Reshaping a minibinder against a DUF5606 protein

Our target was a DUF5606 domain-containing protein from a Bacteroidota bacterium: MKFSEIVSITGLPGLYRVLNSKSNGVVVTGLEDGKSQFISVRVHAISNLESISMYMKDGETRELKFIFSDMLKMENDTPPADSKASNDELRNYFKKIEPNHDTERVHVSDIKKAIKWYHILKSNNLIKSEEDWKKEEGTAEEEDKKEG

The starting design was a three-helix minibinder of 66 residues: SEAENRAELEEFRELLRETVGKAPISEQPGLYEAFRDYARKEEPPKLVPEMLRITDEVQREIERQQ

Predicted complex (target, then binder):
């Protein structure tokens, strides 16, 4: 199971692995319940989790997968807040994880969703370190640098 | 149209065969049920009986080969 296979589905809680697709929809399996279903794109919007980003203060964005990596890296020193914690607790947690996030555009509901997704992804061993993900991609980039 | 219905039924058959054929045996019962659930919600509803029949046919075909 690869992180690139993971999607979120509008109107449905949790995360899903794509098994196969056709023009009208996708066959998915829920990461929490293991149940398979066919999802019609006429009813639901489907978003690839790898392509989701969070707003930063400088008008830039950061891919959500790297934020999950930071959450995992820091878990022993800064454990995730309970997703039902107070707004202040949730905001203080995310301030520690990504100090550069745009606090005006990133809402508490986004923080709660990220924490819930983090636990699902962690329990499925889907979170790599930022170094490991870049190492897989950066092999080609290191070769390019040697040529330069 | 009748040509469009036939094409949709063939696409359903091919997707079912491909998806289940790649899956571990332990996952196959859930996939057949997912395809049957999809077929029951299909519009136009006149295709529902044929899609359910196709699911039965493909299931027998795959299980015979295993």
């Amino acid at each position: 199971m690869k992180f690139s296979e993971i999607v979120s589905i509008t109107g449905l809680p949790g995360l899903y692995r794509v098994l196969n697709s056709k023009s009208n929809g996708v066959v998915v399996t829920g990461l929490e319940d293991g149940k398979s279903q066919f999802i019609s794109v006429r009813v639901h919007a489907i978003s690839n989790l790898e392509s989701i980003s969070m707003y930063m203060k400088d008008g830039e964005t950061r891919e959500l997968k790297f934020i999950f990596s930071d959450m995992l890296k820091m878990e022993n020193d800064t454990p995730p807040a309970d997703s039902k914690a107070s707004n202040d607790e949730l905001r203080n947690y995310f301030k520690k994880i990504e100090p550069n996030h745009d606090t005006e555009r990133v809402h508490v509901s986004d923080i709660k969703k990220a924490i819930k997704w983090y636990h699902i992804l962690k329990s499925n061993n889907l979170i790599k370190s930022e170094e490991d993900w870049k190492k897989e991609e950066g092999t080609a980039e290191e070769e390019d640098k040697k040529e330069g | 149209s009748e040509a469009e219905n036939r094409a949709e039924l063939e696409e359903f058959r091919e997707l079912l065969r491909e998806t289940v054929g790649k899956a571990p045996i332990s996952e196959q019962p859930g996939l057949y049920e997912a395809f049957r659930d999809y077929a029951r919600k299909e519009e136009p509803p006149k295709l529902v009986p044929e899609m359910l029949r196709i699911t039965d046919e493909v299931q027998r075909e795959i299980e015979r080969q295993q």

The site lay across target strands spanning L19 to K22, G25 to V27 and S36 to F38 and on to S40, with N24, R42 and V43 in nearby loops. From the binder's first helix, L15 rested against target N20, K22 and F38, E11 leaned on target K22, and E18 and T19 hydrogen-bonded to target N20. From the second helix, L31 met target S36, A34 met target S36 and Q37, F35 covered target V27, and Y38 lay against target F38.

Every structure here was predicted and every binding outcome inferred from those predictions; nothing was measured. Substitutions always refer to the binder, and each variant was built on the working design, meaning the best one so far.

1. Against the starting design, L15E+L31G+Y38G lost on predicted affinity. No reliable bound arrangement emerged. The substitutions put a charge where leucine had met target N20, K22 and F38, and removed the second-helix side chains that had touched target S36 and F38. Lost nonpolar surface and a helix loosened by glycines were both plausible causes.

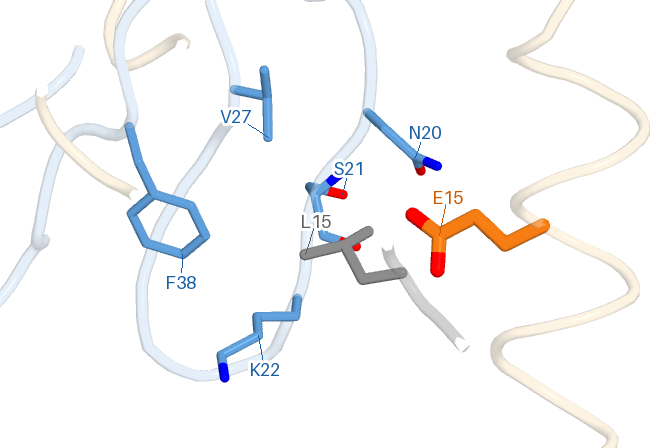
L15E is overlaid on the earlier pose, with the old side chain gray, the new one orange, and target N20, S21, K22, V27 and F38 blue. Dashes in these pictures mark polar contacts in a single prediction; the text counts only contacts that most of the models share.

2. E11F+T19L+L31F left the design a weaker binder in the prediction. Its position on the target became uncertain. Leucine could not supply the side-chain hydrogen bond that T19 had made to target N20, and the phenylalanines replaced residues beside polar target K22 and S36. Greasy bulk may have been a poor match for these partners.

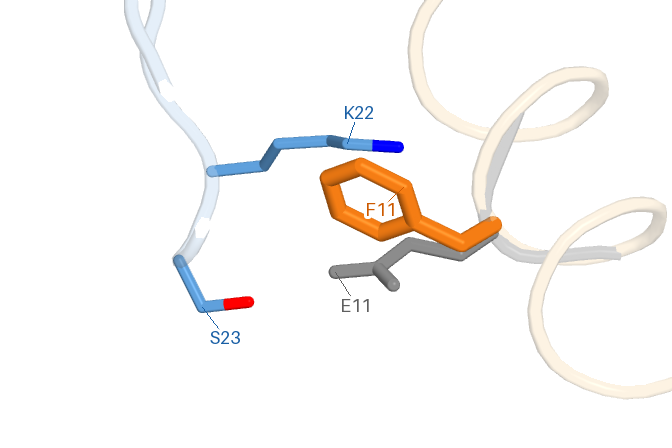
E11F is overlaid on the earlier pose beside target K22 and S23.

3. L15T+T19V+A34S seemed to hurt predicted binding. There was no trustworthy complex from which to read new contacts. Valine kept the shape of T19 but lacked a hydroxyl for target N20, while hydroxyls appeared at position 15, formerly against target F38, and position 34, formerly against target S36 and Q37. Polarity had perhaps moved to less suitable places.

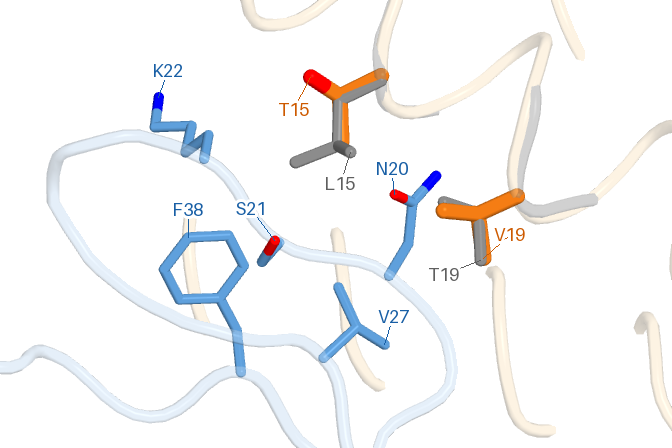
L15T+T19V is overlaid on the earlier pose near target N20, K22, V27 and F38.

4. The E11Q+E18K+G30R variant probably bound less strongly, according to the prediction. It found no convincing placement. Binder E11 had touched target K22, E18 had bonded to target N20, and G30 had only grazed target S36. All three substitutions made the binder more positive, which may have been unwelcome at a site containing a lysine.

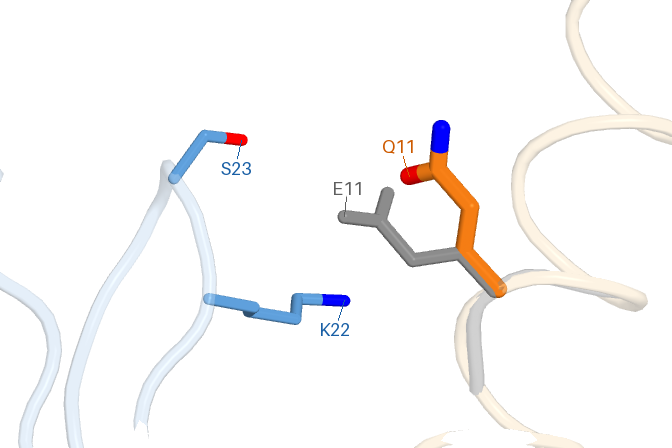
E11Q is superposed on the earlier pose beside target K22 and S23.

5. As a result of L15I+E18R, predicted affinity was lost. Again the docking was unresolved. Isoleucine branches closer to the backbone than leucine and might have fitted less well among target N20, K22 and F38. Arginine, meanwhile, reversed the charge of a hydrogen-bond partner of target N20. Either could have been responsible.

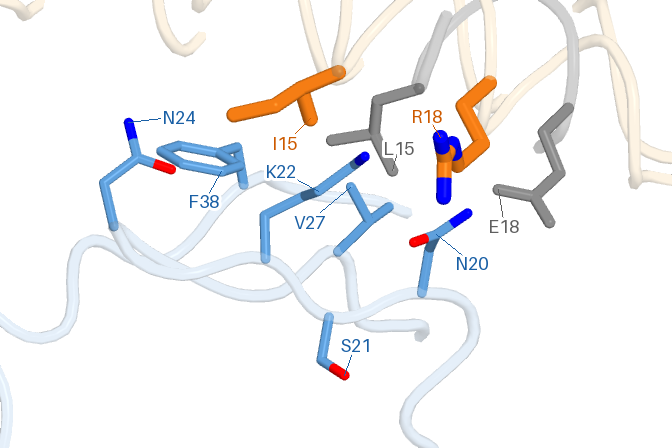
L15I+E18R is shown with target N20, K22, V27 and F38.

6. Against the working design, E11R+L15A+T19N roughly tied on predicted affinity. The binder shifted on the target. R11 had no lasting contact, A15 kept only target N20 among leucine's partners, and N19 bonded to the backbone of target L19 instead of to N20. Binder E18 also let go of target N20, but F35 and Y38 now met it, the tyrosine through a hydrogen bond. These gains may have offset the losses, and the starting design was retained.

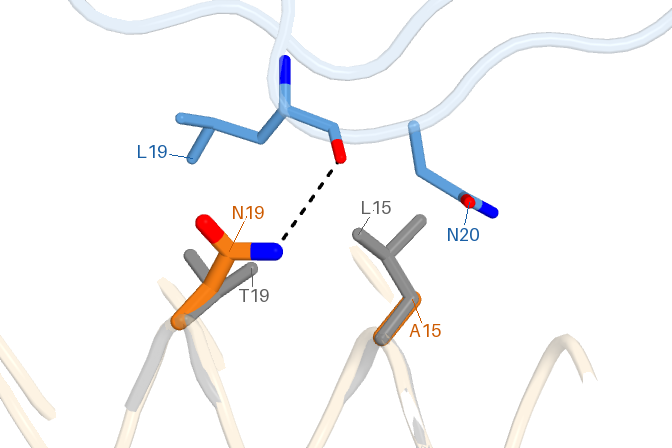
L15A+T19N is shown near target L19 and N20, with the old binder laid onto the new pose.

7. G21R+Y38F left the design a stronger predicted binder. Without its hydroxyl, the ring at binder position 38 still lay against target F38 and also reached target S40, while binder F12 gained contact with target F38. Position 21, in the first helix, had no steady partner before or after. Better aromatic packing was a reasonable explanation, although an indirect contribution from arginine could not be excluded. Both substitutions entered the working design.

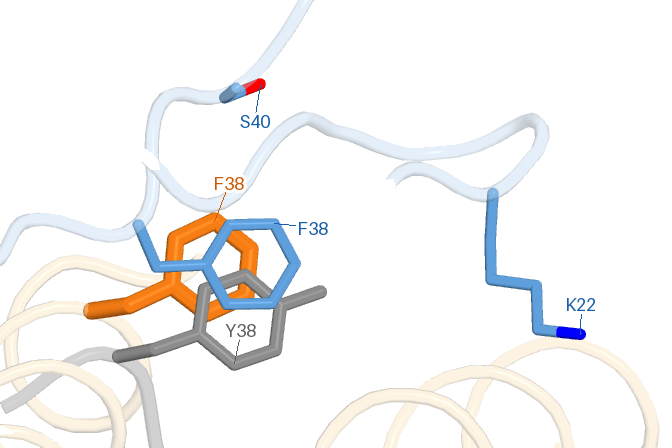
Binder Y38F is shown with target K22, F38 and S40.

8. E11D+I62F appeared to hurt computed binding. In the working design, E11 now hydrogen-bonded to target S23; the shorter aspartate merely brushed target N24. Binder E18 lost its bond to target N20, although binder E14 gained a salt bridge to target K22. Position 62, in the third helix, stayed off the interface. The lost hydrogen bonds may have outweighed the new charge pair.

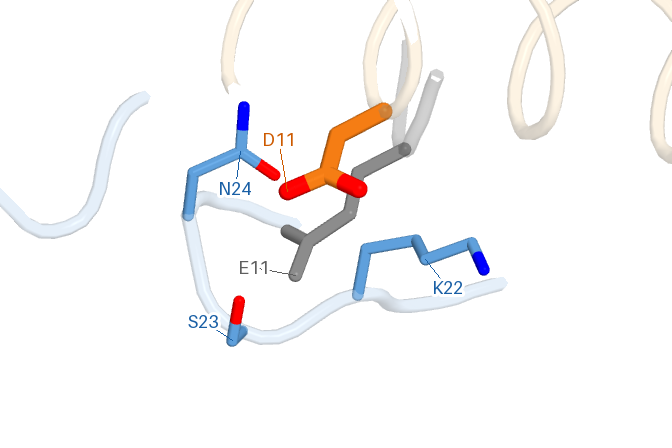
E11D is shown with target K22, S23 and N24.

9. The E11D+E42N+Q65E variant was expected to bind less strongly. Position 11 gave up its hydrogen bond to target S23, and position 42, in the second helix, gave up its salt bridge to target R42. Position 65 had no regular contact either way. Shortening one acid and neutralizing another likely removed useful polar links.

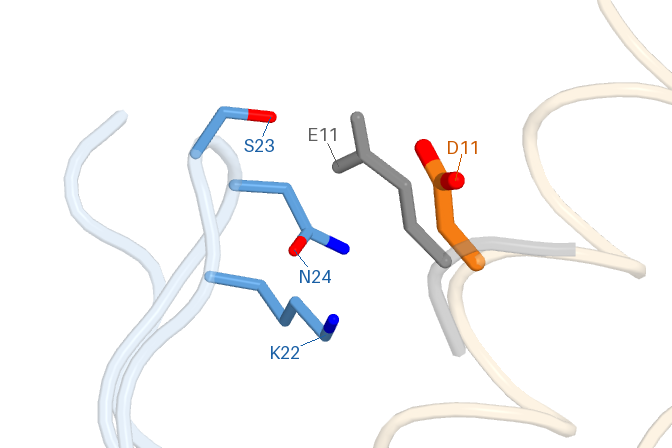
E11D appears beside target K22, S23 and N24.

10. With E11K+T19E+K22L, a great deal of predicted affinity was lost. The binder could not be placed with confidence. E11 had bonded to target S23, and binder K22 had only skimmed target N20. T19 had been bonding to target N20 while resting on V27, a setting that probably suited a small, partly nonpolar residue better than glutamate. The charge reversal at position 11 could also have contributed.

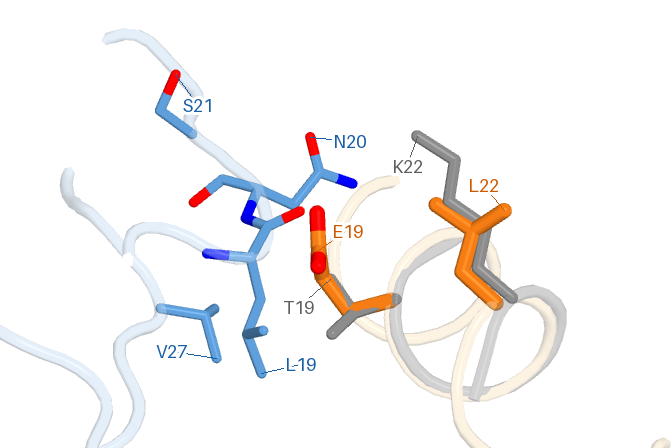
Binder T19E+K22L is overlaid on the earlier pose near target L19, N20, S21 and V27.

11. Against the working design, E11D+P29R lost on modelled affinity. Aspartate once more failed to keep the hydrogen bond to target S23, suggesting that this arrangement needed glutamate's reach. Position 29 made no persistent target contact as either residue, though replacing a proline early in the second helix might have had its own effect.

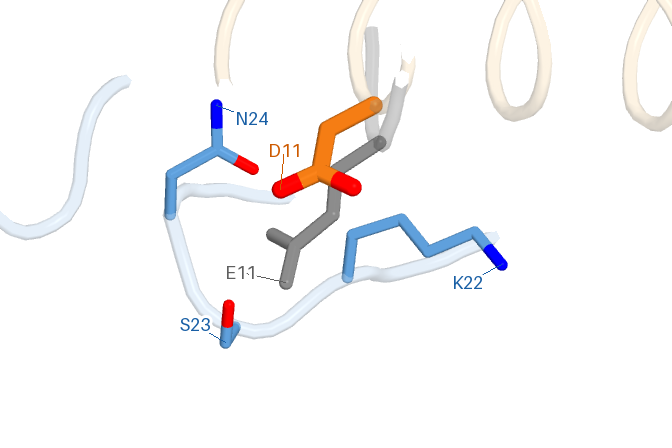
E11D is drawn alongside target K22, S23 and N24.

12. L9F+E42N left the design a weaker predicted binder. Neutral asparagine dropped the salt bridge to target R42 and found no replacement. Position 9, in the first helix, engaged the target neither as leucine nor as phenylalanine. The missing charge pair was the visible explanation, though the variant did not isolate it.

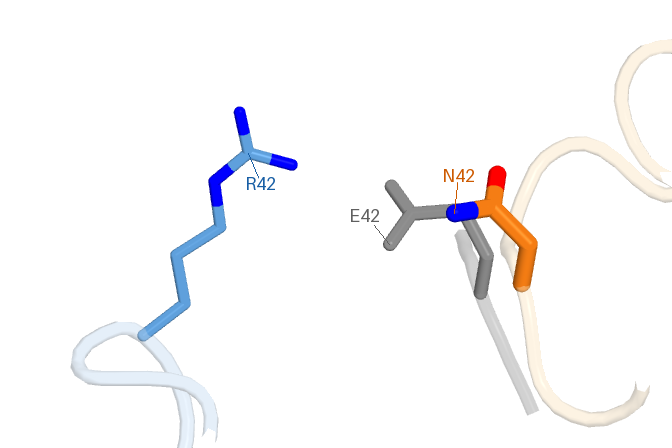
Binder E42N is shown with target R42.

13. E8D+E11S+E18S seemed to weaken modelled binding. Along the first helix, position 8 lost a salt bridge to target R42, and position 11 exchanged its bond to target S23 for a glancing touch on N24. S18 preserved the hydrogen bond to target N20 but lost glutamate's salt bridge to target K22. Long acidic side chains apparently suited these basic target residues.

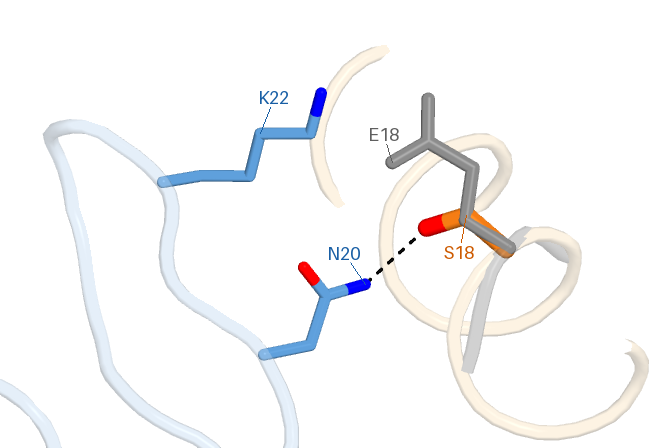
E18S is shown with target N20 and K22.

14. The E33R+A39V+I54R variant probably bound more strongly, by the prediction. None of these second- and third-helix positions held a steady target contact before or after. Elsewhere, binder E11 gained a hydrogen bond and packing with target N24, and F12 moved from target F38 to N24. Binder A34 left target Q37, and F35 left target V27. The helices may have resettled, but the contacts did not explain which substitution helped. All three were carried forward.

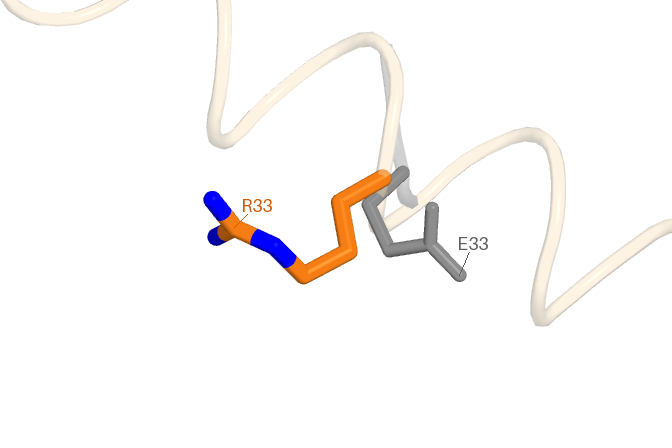
E33R is shown with no target residue near enough to draw.

15. As a result of L9F+E11D+E42N, a large amount of predicted affinity was gained. Each substitution had appeared in losing variants, but the background had changed. E42 now only brushed target V43, as did N42, so there was no salt bridge to forfeit. E11 had bonded to target S23 and N24, and D11 kept the bond to N24, while F9 stayed off the interface. This suggested why the substitutions cost less here, but left the size of the gain unexplained. The variant became the working design.

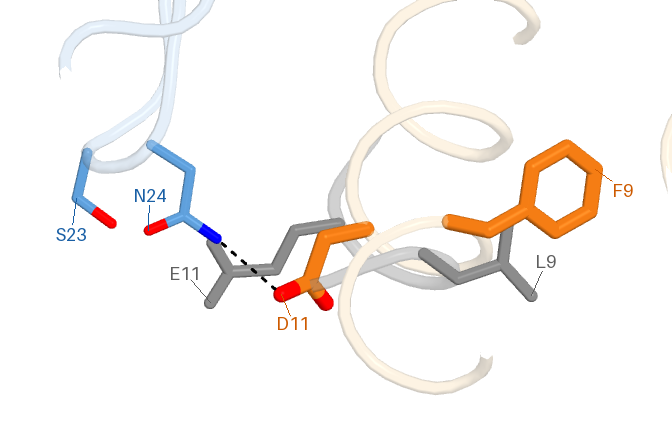
E11D+L9F is shown with target S23 and N24.

16. Against the working design, L15V+E18W+F35T lost heavily on predicted affinity. No dependable complex was obtained. L15 had nestled among target N20, S21, K22, V26, V27 and F38, a space valine was probably too short to fill. Tryptophan could not reproduce E18's salt bridge to target K22, and threonine removed the ring that F35 had set against target F38.

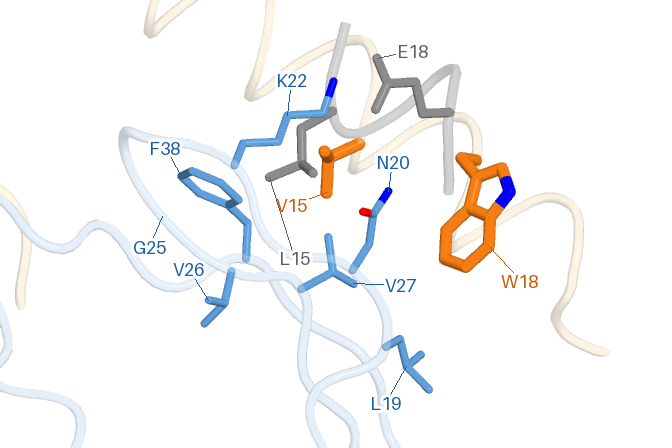
L15V+E18W is shown with target N20, K22, V26, V27 and F38.

17. T19D+N42M left the design a far weaker predicted binder. Aspartate still bonded to target N20 but lost threonine's contact with V27, and methionine lost the faint touch on target V43. Binder L15 separated from target F38, and binder F38 from target S40. New links from binder E4 and N5 to target R42, and from E8 to target N24, did not compensate. A charge beside the nonpolar patch may have disturbed the central packing.

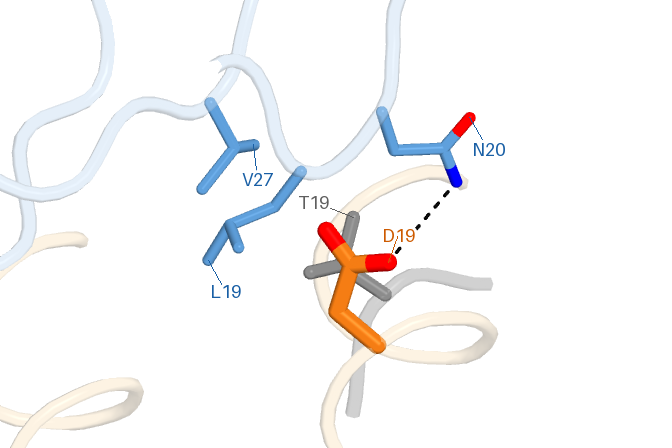
T19D is shown with target L19, N20 and V27.

18. D11E+F12R+F35I seemed to hurt predicted binding severely. The bound position became unclear. Binder F12 had covered target N24, G25 and S40, F35 had met target F38, and D11 had bonded to target N24. Since glutamate at position 11 had served in earlier working designs, replacing the aromatic rings was the likelier cause.

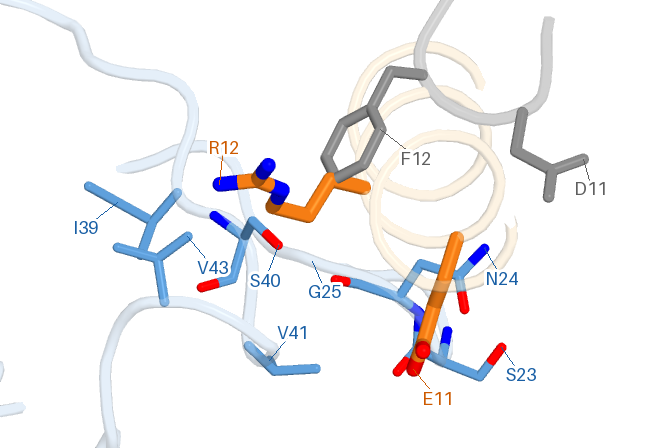
F12R+D11E is overlaid on the earlier pose near target S23, N24, G25 and S40.

The best design overall was variant 15, which carried L9F+E11D+G21R+E33R+Y38F+A39V+E42N+I54R and was predicted to bind far better than the start: SEAENRAEFEDFRELLRETVRKAPISEQPGLYRAFRDFVRKNEPPKLVPEMLRRTDEVQREIERQQ

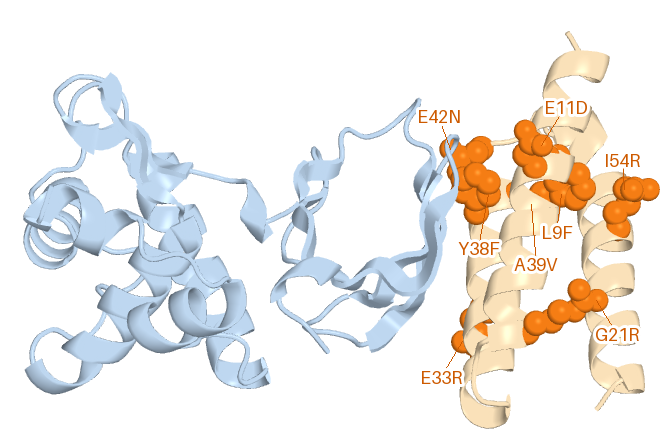
The final complex is shown with the target pale blue, the binder pale orange, and side chains that differ from the start as orange spheres.

So what did this target want? The predictions favored a nonpolar center over target V27 and F38. Binder L15 reached both, and L16, A34, F35 and F38 gathered around the target's phenylalanine, while binder F12 covered target N24, G25 and S40. They favored leucine at position 15, phenylalanine at 12, 35 and 38, and threonine at 19, which combined a hydrogen bond to target N20 with packing on V27. Because substitutions came in groups, these individual preferences remained inferences.

Around that center, the predictions favored acids: binder E8 for target R42, E18 for target K22, and D11 for target N24. The preferred length at position 11, and the value of an acid at 42, appeared to depend on the rest of the binder, including residues away from the interface. The changes to avoid, by these predictions, were charges at positions 12, 15 or 19, loss of the central aromatic rings, and shortening or reversing the charge of the glutamates that reached target K22 and R42.